The target was a HAD-IIIA family hydrolase from Bacteroidota. Its site was a largely helical surface where nonpolar side chains lay among charged ones.

Target sequence: MSNYKNKLHQIKAFALDVDGVLTDGSVIATPDGDLIRSHYARDGYAIRKALEHGYCVAIITGATSPSVEKRYKLLGVTDIYMGALDKMPPFHQFCEKHNLDPSQVAYAGDDIPDIPPMLACGLGFCPSDAATEVRKIARYISPFPGGHGCARDIIEQVLKLHGKWYKGSEGLPENMLKTVSE

The starting design, a 91-residue minibinder: MSLIDVLERLVDALDDLASLTRTDDRSYRFNYWIDQFKDLSRRASAEERAAIQARVLEELARVKAESAGGSPEAYLYKKAIYLFFYYYLAA

Here is the predicted structure of the unmutated complex.
Amino acid sequence: MSNYKNKLHQIKAFALDVDGVLTDGSVIATPDGDLIRSHYARDGYAIRKALEHGYCVAIITGATSPSVEKRYKLLGVTDIYMGALDKMPPFHQFCEKHNLDPSQVAYAGDDIPDIPPMLACGLGFCPSDAATEVRKIARYISPFPGGHGCARDIIEQVLKLHGKWYKGSEGLPENMLKTVSE
Amino acid sequence: MSLIDVLERLVDALDDLASLTRTDDRSYRFNYWIDQFKDLSRRASAEERAAIQARVLEELARVKAESAGGSPEAYLYKKAIYLFFYYYLAA
């Protein structure tokens, strides 16, 4: 078994697909043609923690729904690539924008379009219910299914390894934490 | 071992991976050669990069021709992997 934990040390960024990763892949089609998704709050917490500690986070999705973009903007994500049928150009754009070597990126994908960036990055990982083809080439298969914590699984592991997961103002304002610790 | 030698190992591994049920042994072998490819490509010359791109395009054409009357899903899977090689060298 490949030891994916050796790849965690250099991770400075996360690139995440939406459907099948941050959601369970289902949508509710409304009569107006809208596509409603269920997003997982604990993944959202992890994304915000990463951003607070200086990690880069990208959303790279084939989805075009404005509600998807708005959700991740509200979490603080600025690197949102919508309508991405080919995932490699936005993956490279993300890396170039932030001076990231691809080995510094953990990429979460669940289906065949995710395979190229999953191979190019430092840690290509997937949810437990990812497509068979994706699981064959993933460096890590999360025990969590899409939309139920697979993104948080790796984000939490990276931040814990770097001593960042428990830092900050969890339940307390940042200025109060600095006053107490000083 | 040269970059083209590593690619040929990956081509062999990909055919096995695409034609068999999922096994952990095959995933580890494929990922090993992916790591070797990425390491060697960091030092690749322009001539080496061009040779790899030509070989990848040749394989894409072969796989497309072989999948005529076959499974389009198998073609899409192989195409995704060969697109990785193409884009990774173009960066």

All structures and binding outcomes here were computed, and none was measured. Each step altered the baseline, meaning the best design so far. Initially, the binder's helices 2 and 4 covered target Ile115, Pro116, Leu119, Ala120 and Ile137, while helix 1 and the following loop met target Lys136.

The Asn31Tyr/Tyr87Phe variant was predicted to bind far worse. Binder Asn31, on helix 2, had hydrogen-bonded to target Arg139, and Tyr87, on helix 4, to target Asp86. The variant could not be placed reliably. A bulky ring at 31 or the missing hydroxyl at 87 might have been responsible.

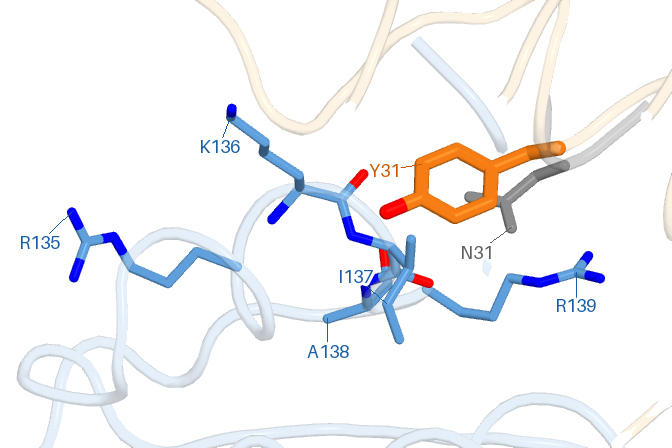
Asn31Tyr overlaid on the earlier pose near target Ile137 and Arg139, with the old side chain gray, the new one orange and target residues blue. Dashes in these pictures mark polar contacts in a single prediction; a bond that most other predictions lack is treated as absent in the text.

Arg22Asp/Ala80Leu/Phe84Ile was likely very detrimental to binding. On helix 4, Ala80 had fitted against target Ile115 and Pro116, and Phe84 had covered Pro116, Leu119 and Ala120. Leu80 only grazed the target, Ile84 made no lasting contact, and the binder shifted, although loop residue 22 still met target Lys136. Swapping small and large side chains probably spoiled the fit to this nonpolar patch.

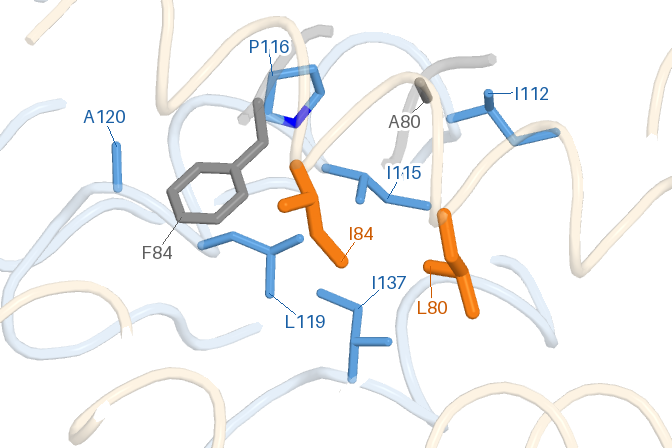
Phe84Ile and Ala80Leu beside target Ile115, Pro116, Leu119 and Ala120.

Predicted affinity after Leu76Ile/Tyr88Ser stood far below the baseline's. On helix 4, Leu76 had just brushed target Ile112, and Tyr88 had rested on target Ala120. No dependable complex emerged. Isoleucine and serine both favor helices less than the residues they replaced, but the contacts did not establish a cause.

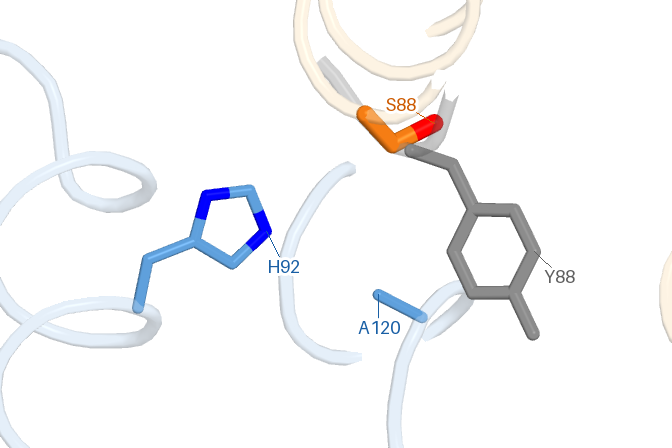
Tyr88Ser overlaid on the earlier pose near target His92 and Ala120.

With Leu17Ala/Leu20Arg/Tyr77Leu in place, modelled binding fell. Binder Leu17, on helix 1, and Leu20, in the loop, had offered backbone hydrogen bonds to target Lys136, and both bonds disappeared. On helix 4, Leu77 kept target Glu133 but lost Ile115. The shorter side chains plausibly left gaps, and arginine brought positive charge near a lysine.

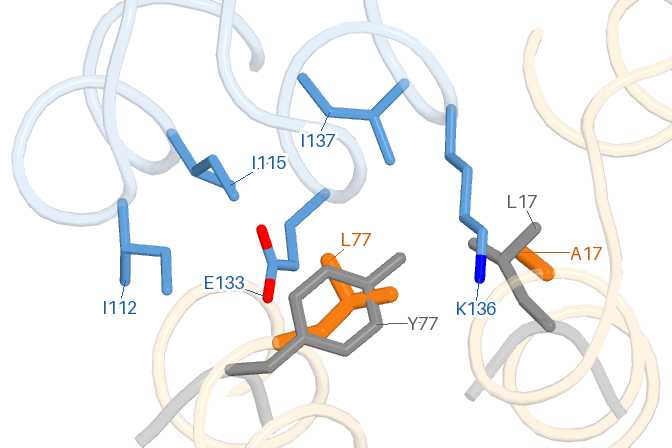
Tyr77Leu and Leu17Ala with target Ile115, Glu133 and Lys136.

The Thr21Glu/Phe84Ile/Ala91Leu variant was expected to be much less able to bind, and its placement was uncertain. Binder loop residue Thr21 had skimmed target Lys136, and terminal Ala91 had touched target His92. Losing the Phe84 ring again made it a suspect, though it had not been changed alone.

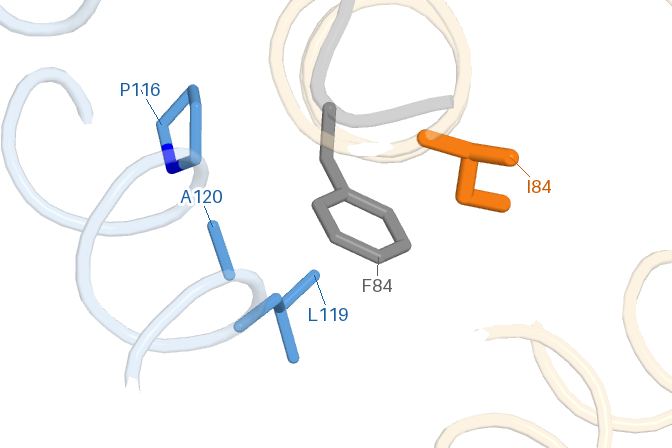
Phe84Ile overlaid on the earlier pose beside target Pro116, Leu119 and Ala120.

The Arg22Leu/Tyr28His variant was predicted to bind about as well as the baseline and was not kept. Leu22 lay against target Arg135 as well as Lys136, while His28, on helix 2, gave up the tyrosine's hydrogen bond and packing with target Met1. Either these contacts mattered little, or gain and loss cancelled.

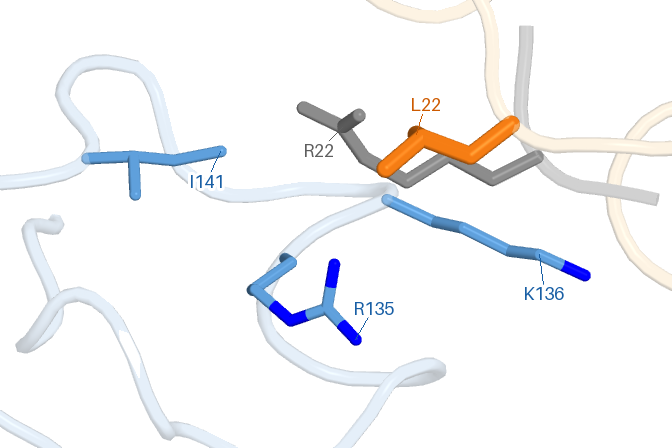
Arg22Leu near target Arg135 and Lys136.

Ile81Trp/Phe84Leu was likely to harm binding severely. Both helix 4 residues had pressed on target Leu119, and the variant found no convincing position. Tryptophan may have crowded the interface, while leucine, though hydrophobic, lacked phenylalanine's broad face.

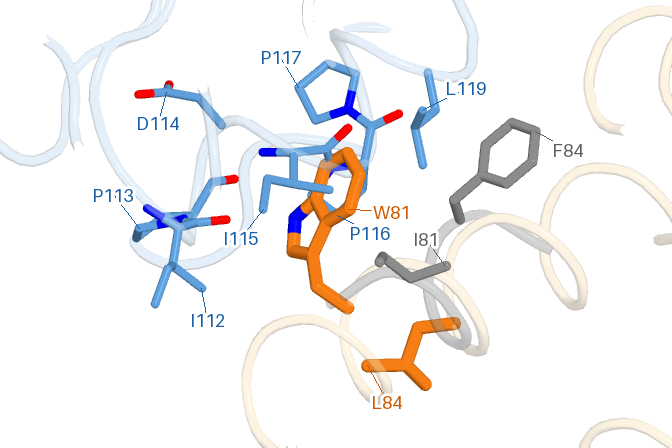
Phe84Leu and Ile81Trp overlaid on the earlier pose near target Ile115, Pro116 and Leu119.

Computed affinity after Tyr28Gln/Lys38Tyr/Ile81Leu was far below the baseline's, with no trustworthy binding mode. Besides altering the contacts with target Met1 and Leu119, this step removed Lys38 of helix 2, which had hydrogen-bonded to the backbone of target Leu119, Ala120 and Cys121. A lysine amine suits carbonyls exposed at a helix end, and tyrosine probably could not stand in for it.

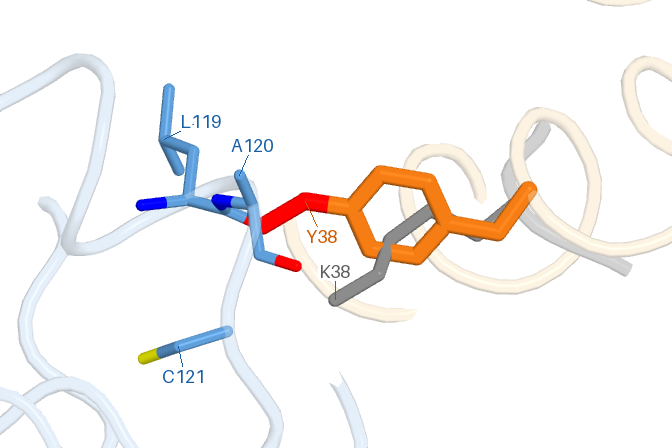
Lys38Tyr beside target Leu119, Ala120 and Cys121.

With Arg22Glu/Tyr77Phe/Tyr88Gln in place, predicted binding rose, and this became the baseline. Phe77 retained target Ile115 and Glu133 and added Lys136 and Ile137, suggesting that a ring without a hydroxyl settled better there. Binder Asn31 now bonded to the Ile137 backbone, and Thr23 met target Arg135. Neither Glu22 nor Gln88 held a stable contact, so the Tyr88 ring appeared dispensable. No single substitution could claim the gain.

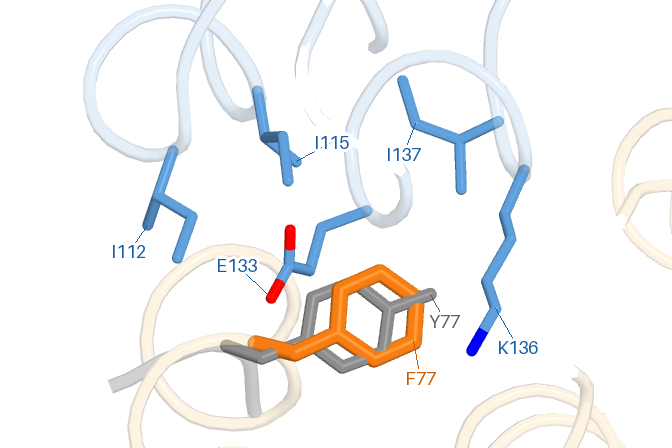
Tyr77Phe among target Ile115, Glu133, Lys136 and Ile137.

The Ala18Lys/Asn31Glu/Phe84Lys variant was expected to be far less able to bind, and no reliable complex formed. The backbone of Ala18, on helix 1, had bonded to target Lys136, and Asn31 had lain against target Arg139. All the replacements were charged, and lysine at 84 seemed especially ill suited to the nonpolar patch around target Leu119.

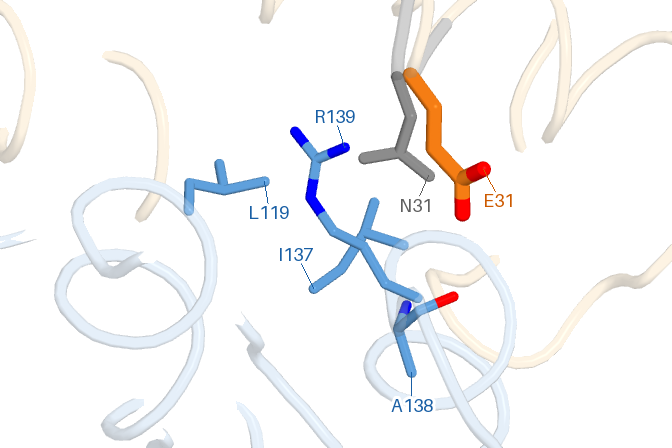
Asn31Glu overlaid on the earlier pose near target Ile137 and Arg139.

The Phe30Tyr/Arg42Lys/Phe84Ile variant was predicted to bind far worse and lacked a credible placement. On helix 2, Phe30 had contacted target Ile137, and Arg42 had formed a salt bridge with target Asp101. Their replacements were conservative, which again directed suspicion toward Phe84.

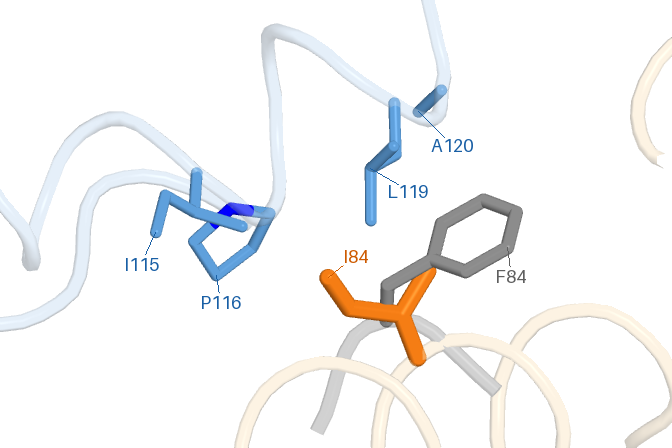
Phe84Ile with target Ile115, Pro116, Leu119 and Ala120.

Thr21Tyr/Asn31Met/Asp35Gln was likely neutral for binding, so the baseline stayed. Tyr21, like the threonine, scarcely reached target Thr132. Met31 traded a backbone hydrogen bond for packing on target Leu119 and Ile137, while binder Ile81 lost Leu119. On helix 2, Gln35 replaced the salt bridges to target Lys7 and Arg139 with a hydrogen bond to Arg139. New nonpolar contact may have offset the lost charge pairing.

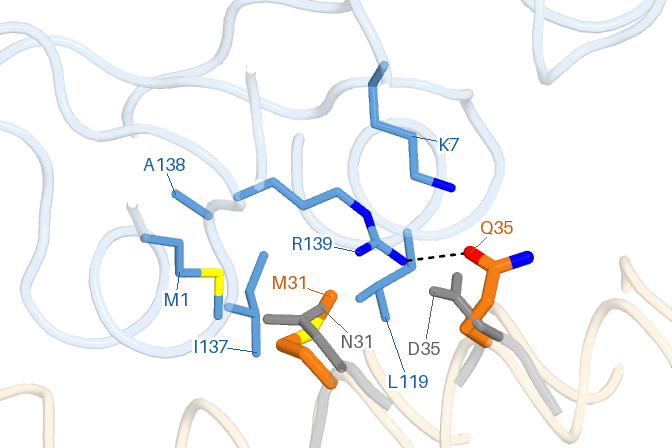
Asn31Met and Asp35Gln near target Lys7, Leu119, Ile137 and Arg139.

Predicted affinity after Thr21Tyr/Ser27His/Tyr87Val stood far below the baseline's, and the binder's position was unresolved. Tyr21 had just been tolerated, pointing to the other substitutions. Histidine may have been too large to replace Ser27, on helix 2, in bonding to the target Lys136 backbone. Valine could neither bond to target Asp86 like Tyr87 nor readily span Met88 and His92.

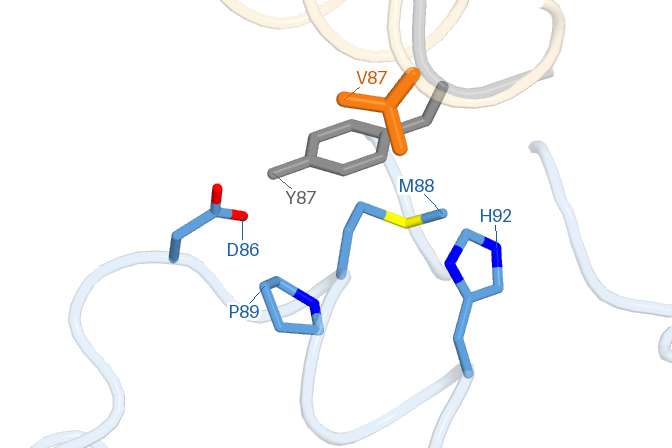
Tyr87Val overlaid on the earlier pose beside target Asp86, Met88, Pro89 and His92.

With Leu20Gly/Asn31Leu in place, modelled binding rose, giving a new baseline. Gly20 lost the backbone bond to target Lys136, and binder Thr23 left target Arg135. Leu31 exchanged the hydrogen bond to target Ile137 for packing against it, while staying on Arg139. Alongside the earlier methionine, this suggested that position 31 suited an aliphatic side chain, though glycine's flexibility might also have helped.

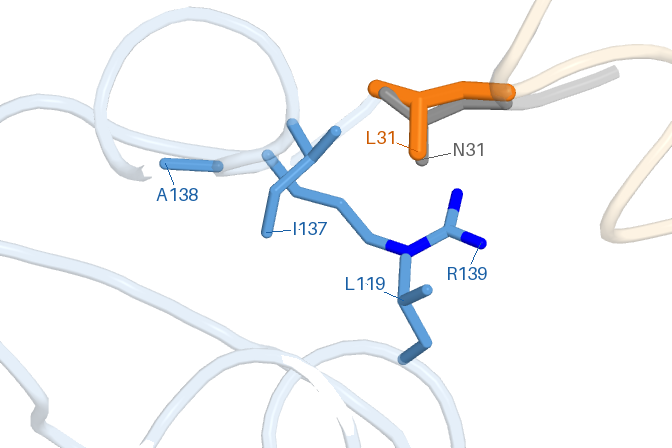
Asn31Leu beside target Leu119, Ile137 and Arg139.

The Thr21Gly/Thr23Asp/Tyr28Gln variant was expected to be better able to bind and was kept. Gly21 only brushed target Lys136, Asp23 lost threonine's light touch there, and residue 28 was unengaged before and after. However, binder Glu22 now lay against target Thr132 and Arg135, forming a salt bridge with the latter. A more flexible, acidic loop may have adapted better to this basic edge.

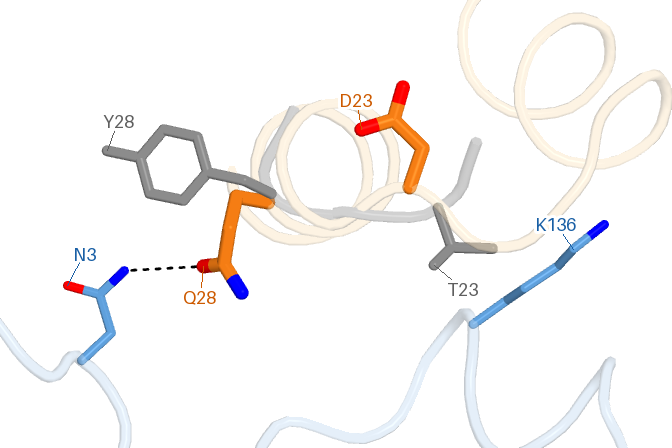
Tyr28Gln and Thr23Asp with target Asn3 and Lys136.

That variant was the best overall, predicted to bind far better than the start through a confidently modelled interface. It carried Leu20Gly/Thr21Gly/Arg22Glu/Thr23Asp/Tyr28Gln/Asn31Leu/Tyr77Phe/Tyr88Gln.

Final sequence: MSLIDVLERLVDALDDLASGGEDDDRSQRFLYWIDQFKDLSRRASAEERAAIQARVLEELARVKAESAGGSPEAYLFKKAIYLFFYYQLAA

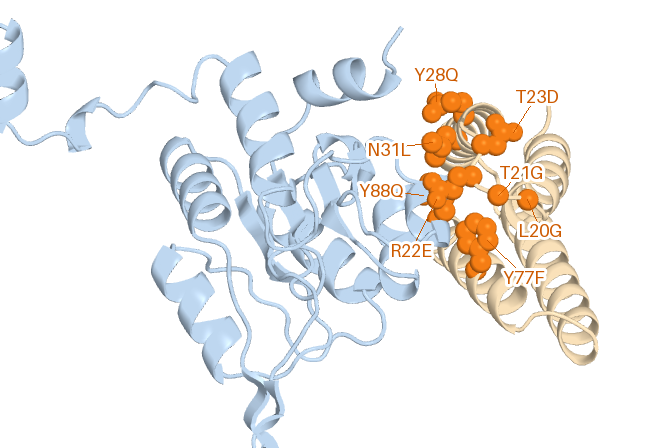
The whole final complex, with the target pale blue, the binder pale orange and side chains differing from the start as orange spheres.

Although no substitution was tested alone, the predictions favored hydrophobic cover for target Ile115, Pro116, Leu119, Ala120 and Ile137. The binder supplied it with phenylalanines at 30, 77 and 84, aliphatic residues at 31, 34 and 81, and a small alanine at 80. Around this core they favored Lys38 against the target backbone, Tyr87 at target Asp86, Ser27 and the binder's backbone at target Lys136, and a flexible loop presenting Glu22 to target Arg135. Binder Asp35 and Arg42 paired with target Arg139 and Asp101, though the aspartate seemed replaceable. The predictions argued most consistently against replacing Phe84, and more tentatively against replacing Tyr87 or Lys38, trimming Leu17 or the ring at 77, enlarging 27, 80 or 81, and putting tyrosine or glutamate at 31.